# Substitutions in an antibody Fv against an Mrr-like N-terminal domain protein

The target was a bacterial restriction system protein containing an Mrr-like N-terminal domain, and the sequence used may be a single domain of it: MNRNDLPNILYDTLDQLGGKADIVSVCKYIWEHYQTQLEHSENLFYTWQYDIRWAATELRKLGKMESAKVSSRGIWKINNRS

The starting binder was an antibody Fv: VH: EVQLVQSGAEVKKPGASVKVSCKASGYTDNYYPIHWVRQAPGQGLEWIGYIFPLISISTYRRKFQGRVTMTADTSTSTVYMELSSLRSEDTAVYYCARFDRTTKSLGYWGQGTLVTVSS VL: DVQVTQSPSSLSASVGDRVTITCRSSQSLLYSNGKNYLSWYLHKPGKAPQLLIYEASNRASGVPDRFSGSGSGTDFTLTISSLQPEDFATYYCQQFKSPHLTFGQGTKVEIK

The site was largely helical. It offered a hydrophobic patch around V24, C27, W31, F45 and W48, the aromatic rings of Y46 and Y50, and polar groups including E39, N43, Q49, R53 and the loop residue E42. Binder residues are labelled heavy or light, all others belong to the target, and numbering is sequential along each chain. All structures were computer models, and every effect on binding was predicted from them rather than measured. Each step was made on, and compared with, the best variant so far, called the working design.

## Step 1: heavy F52V and F99Y

With heavy F52V and F99Y, computed binding fell sharply, and the starting design was retained. Heavy F52 had rested against target W31 and F45, whereas valine only grazed Q49. The tyrosine at heavy 99 still met Y46, so the missing ring at heavy 52 was the likelier cause, although the substitutions were not separated.

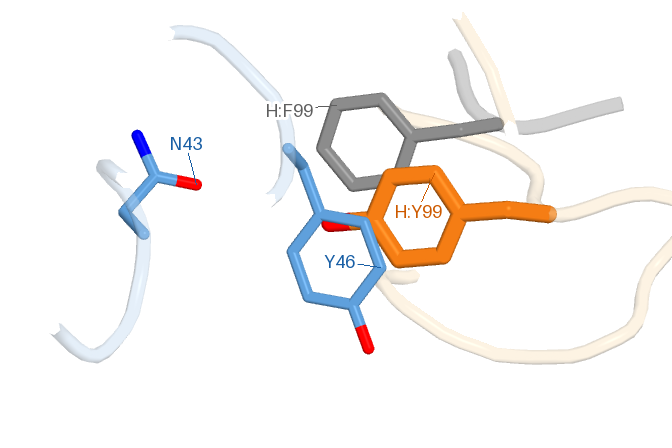
Heavy F99Y beside target N43 and Y46, with the old side chain gray, the new one orange and target residues blue. Throughout, dashed lines are the polar contacts of just the one model drawn; the text goes by what most predictions agree on, which may be fewer bonds.

## Step 2: light Y31R

Light Y31R left computed binding about the same and was not kept. The tyrosine had packed against target E42, while arginine lay at the fringe of E42 and N43 and formed no salt bridge. Light Y37 took up packing against E42, which may have compensated.

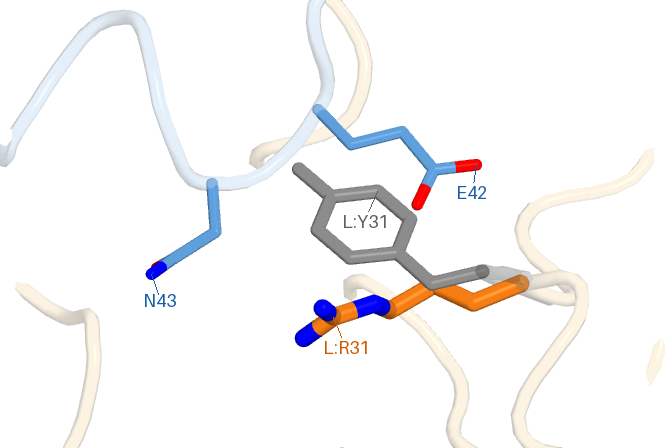
Light Y31R with target E42 and N43.

## Step 3: light Y31F

The modelled interface held level with light Y31F, which was set aside. Phenylalanine lay against target E42 as tyrosine had, suggesting that the hydroxyl contributed little.

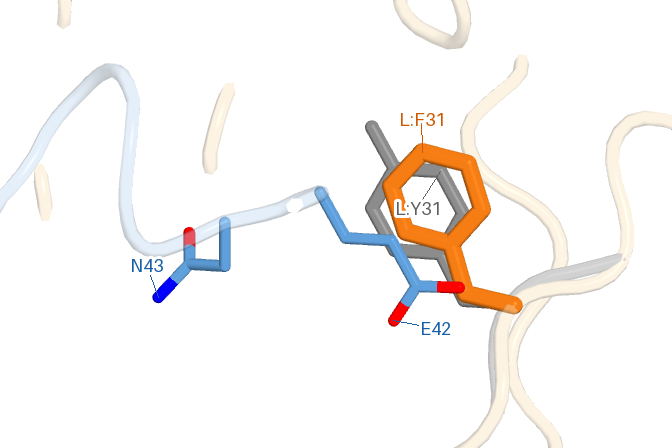
Light Y31F near target E42 and N43.

## Step 4: heavy I57V

Heavy I57V improved the modelled interface and entered the working design. Valine, one carbon smaller, preserved the contact with target W31. Heavy Y50 now also reached W31, and light Y37 packed against N43 and hydrogen-bonded to it. The shorter side chain may have let neighbouring residues settle closer while still covering the tryptophan.

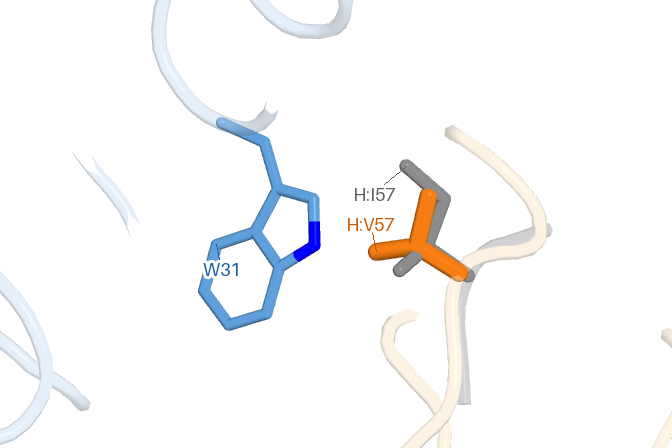
Heavy I57V next to target W31.

## Step 5: light S32G

Light S32G made no appreciable difference to computed binding, and the serine stayed. Its backbone and side-chain hydrogen bonds to target E42 disappeared with glycine, while light Y37 left N43 to bond with E42. The glutamate thus found another partner, perhaps offsetting the loss.

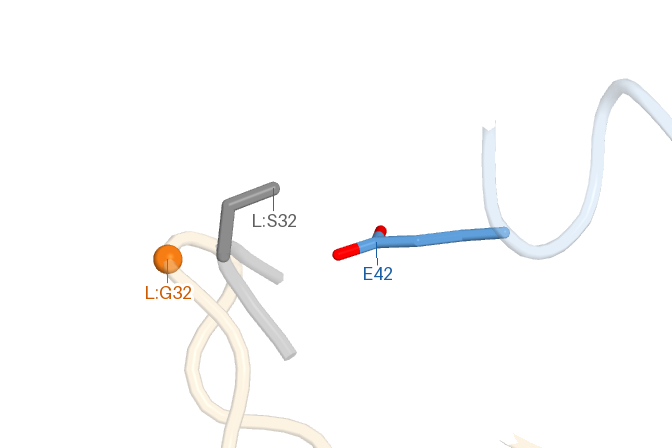
Light S32G alongside target E42.

## Step 6: light H100N

Computed binding was essentially unchanged by light H100N, which was not adopted. Histidine had only brushed target E39, and asparagine made no lasting contact. Heavy Y50 lost W31 and light Y37 lost N43 without evident cost, so those contacts were probably not the whole explanation for step 4.

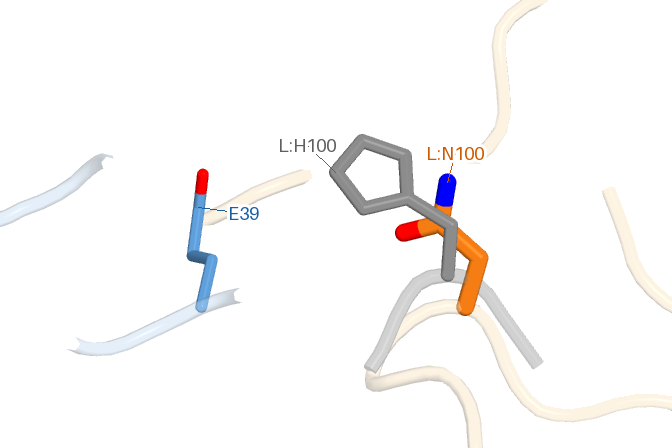
Light H100N with target E39.

## Step 7: heavy Y31Q and Y32M

The variant with heavy Y31Q and Y32M was expected to bind about as well as the working design and did not replace it. Glutamine stayed against target Q49 and Y50 and gained a backbone hydrogen bond to Q49, but gave up the tyrosine's contact with R53. Methionine kept Y46 and exchanged T47 for Y50. New hydrogen bonds elsewhere, including one from heavy D29 to target Y50, may have balanced the losses.

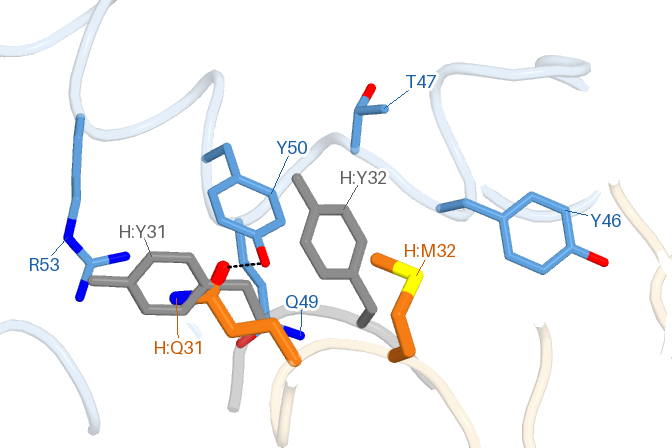
Heavy Y31Q and Y32M among target Y46, T47, Q49, Y50 and R53.

## Step 8: heavy Y31F and K104P, light P99V and H100P

Heavy Y31F and K104P, combined with light P99V and H100P, lowered computed binding and were discarded. Lacking a hydroxyl, heavy F31 lost the hydrogen bond to target R53, and it also left Y50. Heavy P104 scarcely reached N43, where lysine had packed. Light V99 gave up the proline's seat on E39 and F45, and light P100 lost a marginal contact with E39. With so much loosened at once, no single cause could be assigned.

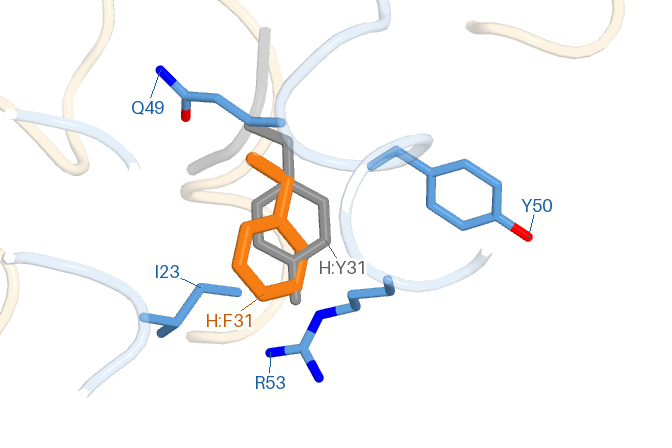
Heavy Y31F with target I23, Q49, Y50 and R53.

## Step 9: heavy Y31H, Y32L and T59H, light P99Y

The modelled interface deteriorated under heavy Y31H, Y32L and T59H with light P99Y, so none was kept. Heavy H31 still hydrogen-bonded to target R53 but left Y50, and heavy L32 lost most of the tyrosine's packing on Y46 and T47. Heavy H59 gained a hydrogen bond to E39, while light Y99 covered E39 and F45 as proline had. Thinner packing by CDR-H1 plausibly outweighed the polar gain.

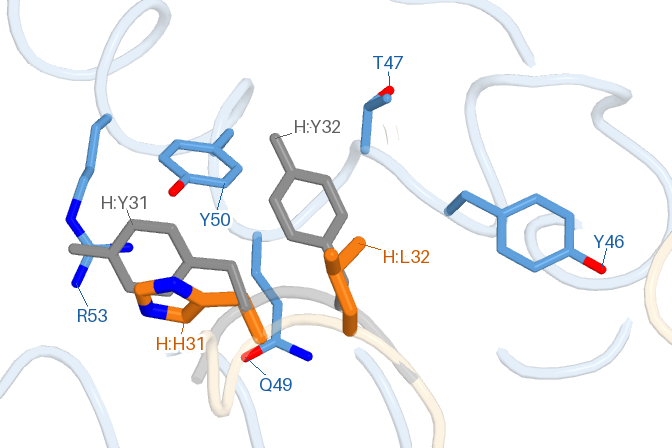
Heavy Y31H and Y32L beside target Y46, T47, Q49, Y50 and R53.

## Step 10: heavy T59I

Heavy T59I left computed binding much as it was and was not carried forward. Threonine had skimmed target Q35 and E39, and isoleucine merely skimmed W31. Nearby contacts rearranged, but the position appeared too peripheral to reward a more hydrophobic side chain.

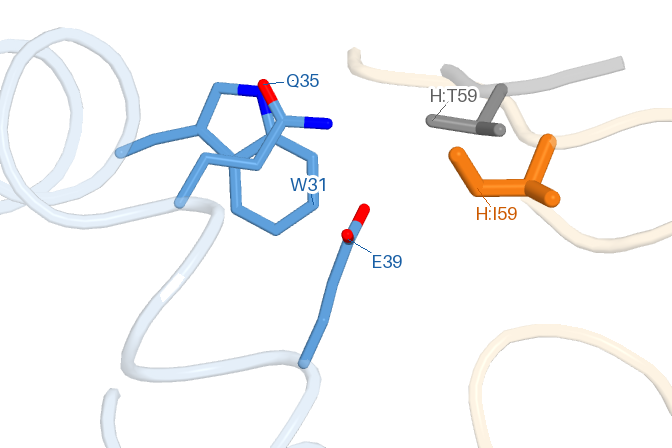
Heavy T59I near target W31, Q35 and E39.

## Step 11: heavy I55E

Heavy I55E was expected to give a far weaker binder and was rejected. Isoleucine had nestled among target C27, K28, W31 and W48. The variant could not be placed reliably on the target, so its contacts were unknown. The likely difficulty was the cost of burying a carboxylate in a mostly nonpolar patch, even with K28 nearby.

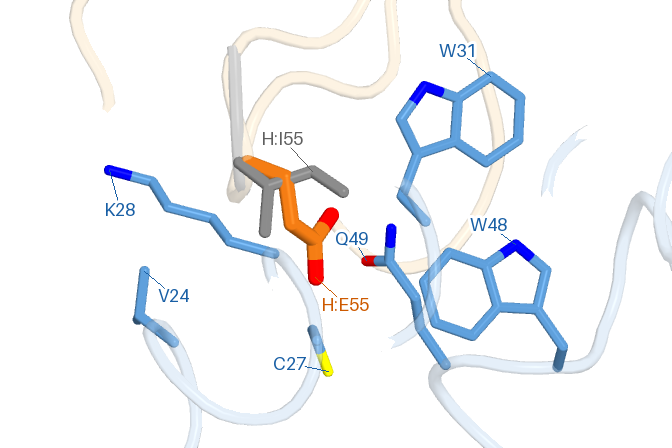
Heavy I55E, laid onto the earlier design's pose, with target V24, C27, K28, W31, W48 and Q49.

## Step 12: heavy P33Y and Y50I

After heavy P33Y and Y50I, the modelled interface deteriorated severely, and both were dropped. Where proline had simply touched target Y46, heavy Y33 packed against Y46 and Q49 and bonded to their backbone. Heavy I50, however, met only Y46, giving up the tyrosine's packing on W31 and F45 and its hydrogen bond to E39. Either the lost ring or the lost rigidity of proline could have been responsible.

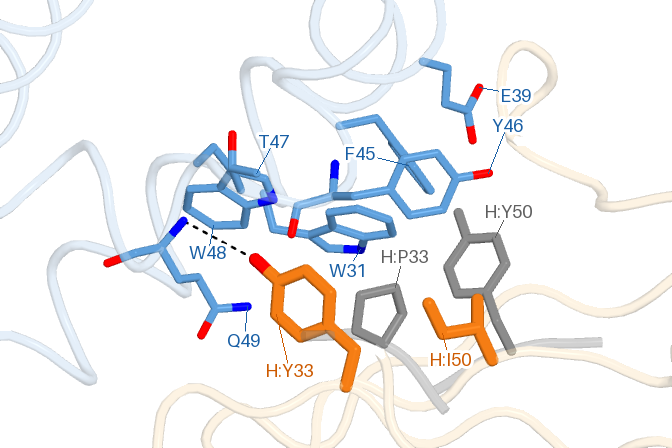
Heavy P33Y and Y50I with target residues including W31, E39, F45, Y46 and Q49.

## Step 13: heavy Y32F, light F96L

Heavy Y32F with light F96L raised computed binding, and both joined the working design. The ring at heavy 32 shifted from target Y46 and T47 to T47 and Y50. Light F96 had by then been in only slight contact with Y46, whereas light L96 formed a backbone hydrogen bond to it. The pair may have accommodated the target's tyrosines better, but neither substitution could be credited alone.

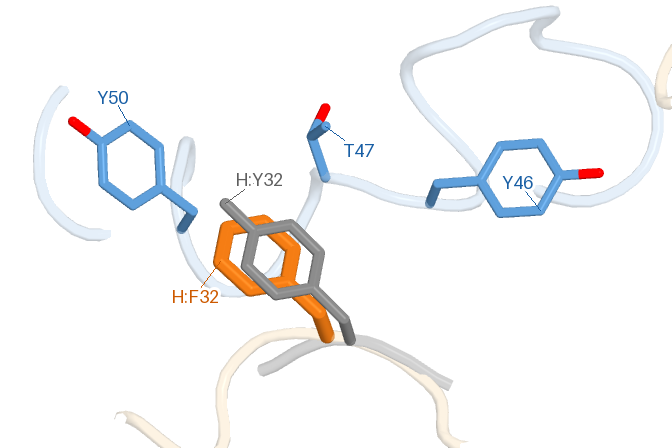
Heavy Y32F among target Y46, T47 and Y50.

## Step 14: heavy Y31E and L54I, light Y31R and S32Y

Heavy Y31E and L54I with light Y31R and S32Y sent computed binding steeply down and were not retained. Heavy E31 formed a salt bridge with target R53 but no longer packed against Y50 or R53. Heavy I54, branched nearer the backbone than leucine, largely withdrew from V24, C27 and Q49. Both light-chain replacements lost hold of E42. A favorable charge pair apparently could not repay these scattered losses.

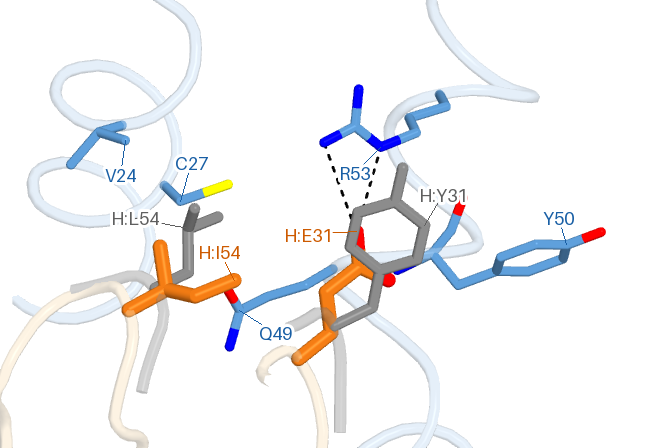
Heavy Y31E and L54I with target V24, C27, Q49, Y50 and R53.

## Step 15: heavy Y31K, light P99R

The variant carrying heavy Y31K and light P99R was expected to be a much weaker binder, leaving the working design in place. Lysine still lay along target Q49, Y50 and R53, but replaced the hydrogen bond to R53 with a nearby like charge. Light R99 kept the proline's partners and added a salt bridge to E39. Repulsion may have contributed, as may disturbance at Y46, which lost its packing with heavy P33 and its hydrogen bond to light L96.

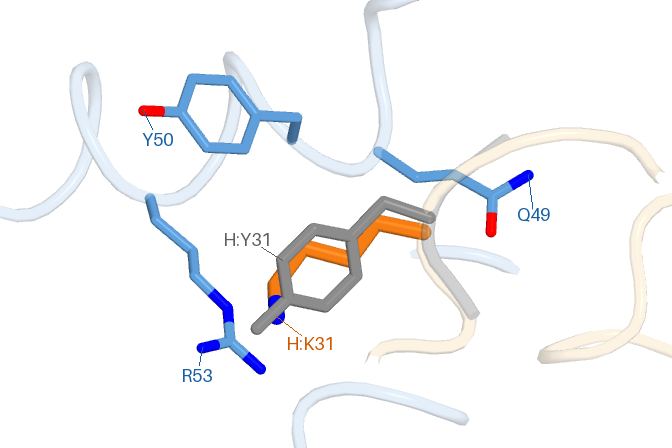
Heavy Y31K beside target Q49, Y50 and R53.

## Step 16: heavy F99Y and K104R, light Y31G and A56G

With heavy F99Y and K104R and light Y31G and A56G, the modelled interface improved, and all four were carried forward. Heavy Y99 kept the ring contact with target Y46, reached T47 and hydrogen-bonded to N43, against which heavy R104 packed as lysine had. Light G31 nearly vacated E42, and light Y37 bonded to E42 and the backbone of N43. Light 56 made no stable contact before or after.

The richer polar network was a plausible source of the gain, though no substitution was isolated. The presence of heavy F99Y here also pointed to heavy F52V as the liability in step 1.

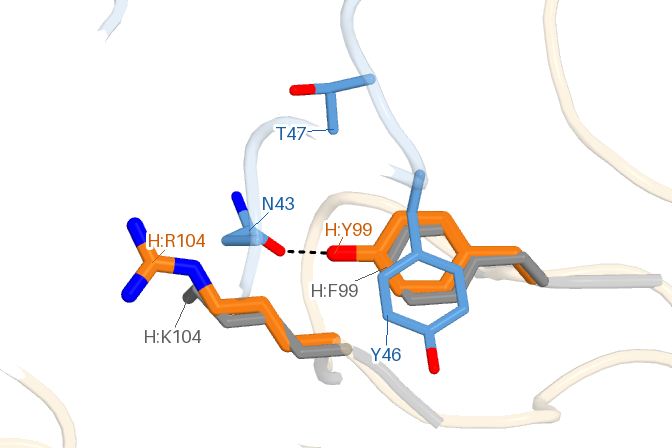
Heavy F99Y and K104R with target N43, Y46 and T47.

## Step 17: heavy Y99V, light S98D

Heavy Y99V and light S98D caused a large drop in computed binding and were discarded. Valine still touched target Y46, but lost T47 and the hydrogen bond to N43. Light S98 had only grazed Y46, and aspartate found no stable partner. Heavy F32, F52 and L54 also shed contacts, suggesting that the pair loosened the wider interface.

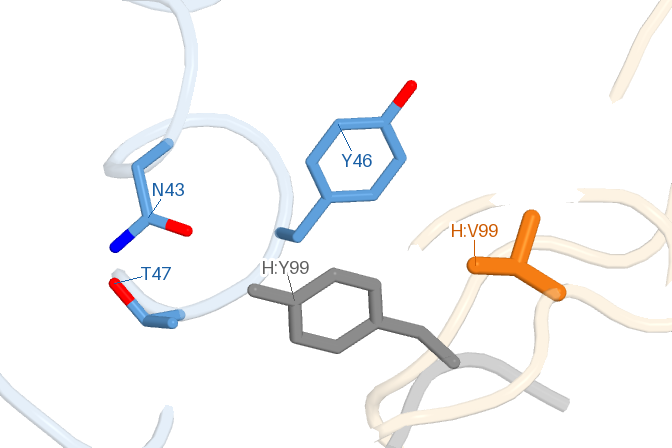
Heavy Y99V near target N43, Y46 and T47.

## Step 18: light S32N and K97F

Light S32N and K97F left the modelled interface about as good as before and were not adopted. Asparagine reproduced the serine's hydrogen bonds to target E42 and added some packing. Phenylalanine lay against E42 as lysine had, suggesting that a positive charge at light 97 was dispensable.

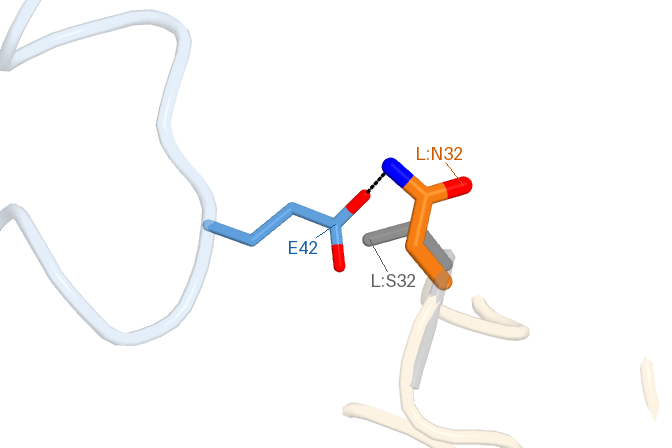
Light S32N next to target E42.

## The resulting design and what the predictions favor

The best variant was that of step 16, expected to be a far stronger binder than the start. It carried heavy Y32F, I57V, F99Y and K104R with light Y31G, A56G and F96L.

Its sequence was: VH: EVQLVQSGAEVKKPGASVKVSCKASGYTDNYFPIHWVRQAPGQGLEWIGYIFPLISVSTYRRKFQGRVTMTADTSTSTVYMELSSLRSEDTAVYYCARYDRTTRSLGYWGQGTLVTVSS VL: DVQVTQSPSSLSASVGDRVTITCRSSQSLLGSNGKNYLSWYLHKPGKAPQLLIYEGSNRASGVPDRFSGSGSGTDFTLTISSLQPEDFATYYCQQLKSPHLTFGQGTKVEIK

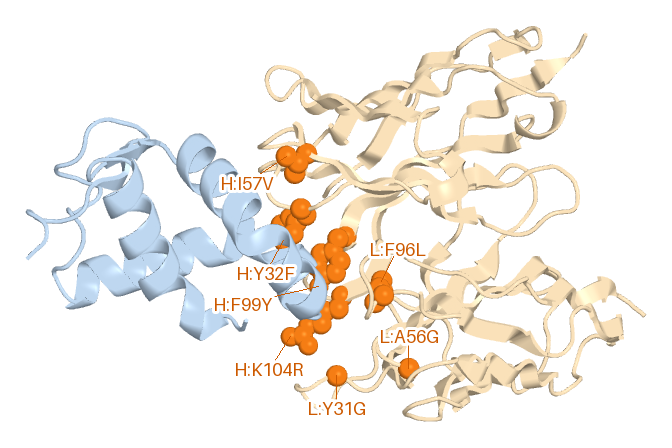
The whole final complex, with the target pale blue, the binder pale orange and side chains that differ from the start as orange spheres.

The predictions favored a close hydrophobic cover from CDR-H2 over target V24, C27, W31, F45 and W48. This meant aromatic rings at heavy 50 and 52, leucine at heavy 54, isoleucine at heavy 55 and the smaller valine at heavy 57. Only the last two positions were tested alone.

Around target Y46, T47 and Y50, the preferred arrangement combined heavy F32, P33 and Y99 with light L96, joined by the unchanged heavy R101. Heavy Y31 spanned Q49, Y50 and R53, although glutamine was tolerated there alongside heavy M32, and light P99 rested on E39 and F45. Target E42 and N43 were served by neutral hydrogen-bonding groups from light S32, light Y37 and heavy Y99, with the long side chain of heavy R104 against N43. Light 31, 32, 97 and 100 and heavy 59 accepted some variation.

The predictions argued most directly against an acidic residue at heavy 55. Less directly, they disfavored small aliphatic replacements for the rings at heavy 50, 52 and 99, a positive charge facing R53, and loss of the prolines at heavy 33 and light 99. New salt bridges did not rescue the variants that formed them, and the models preferred intact packing with polar groups added where they left it undisturbed.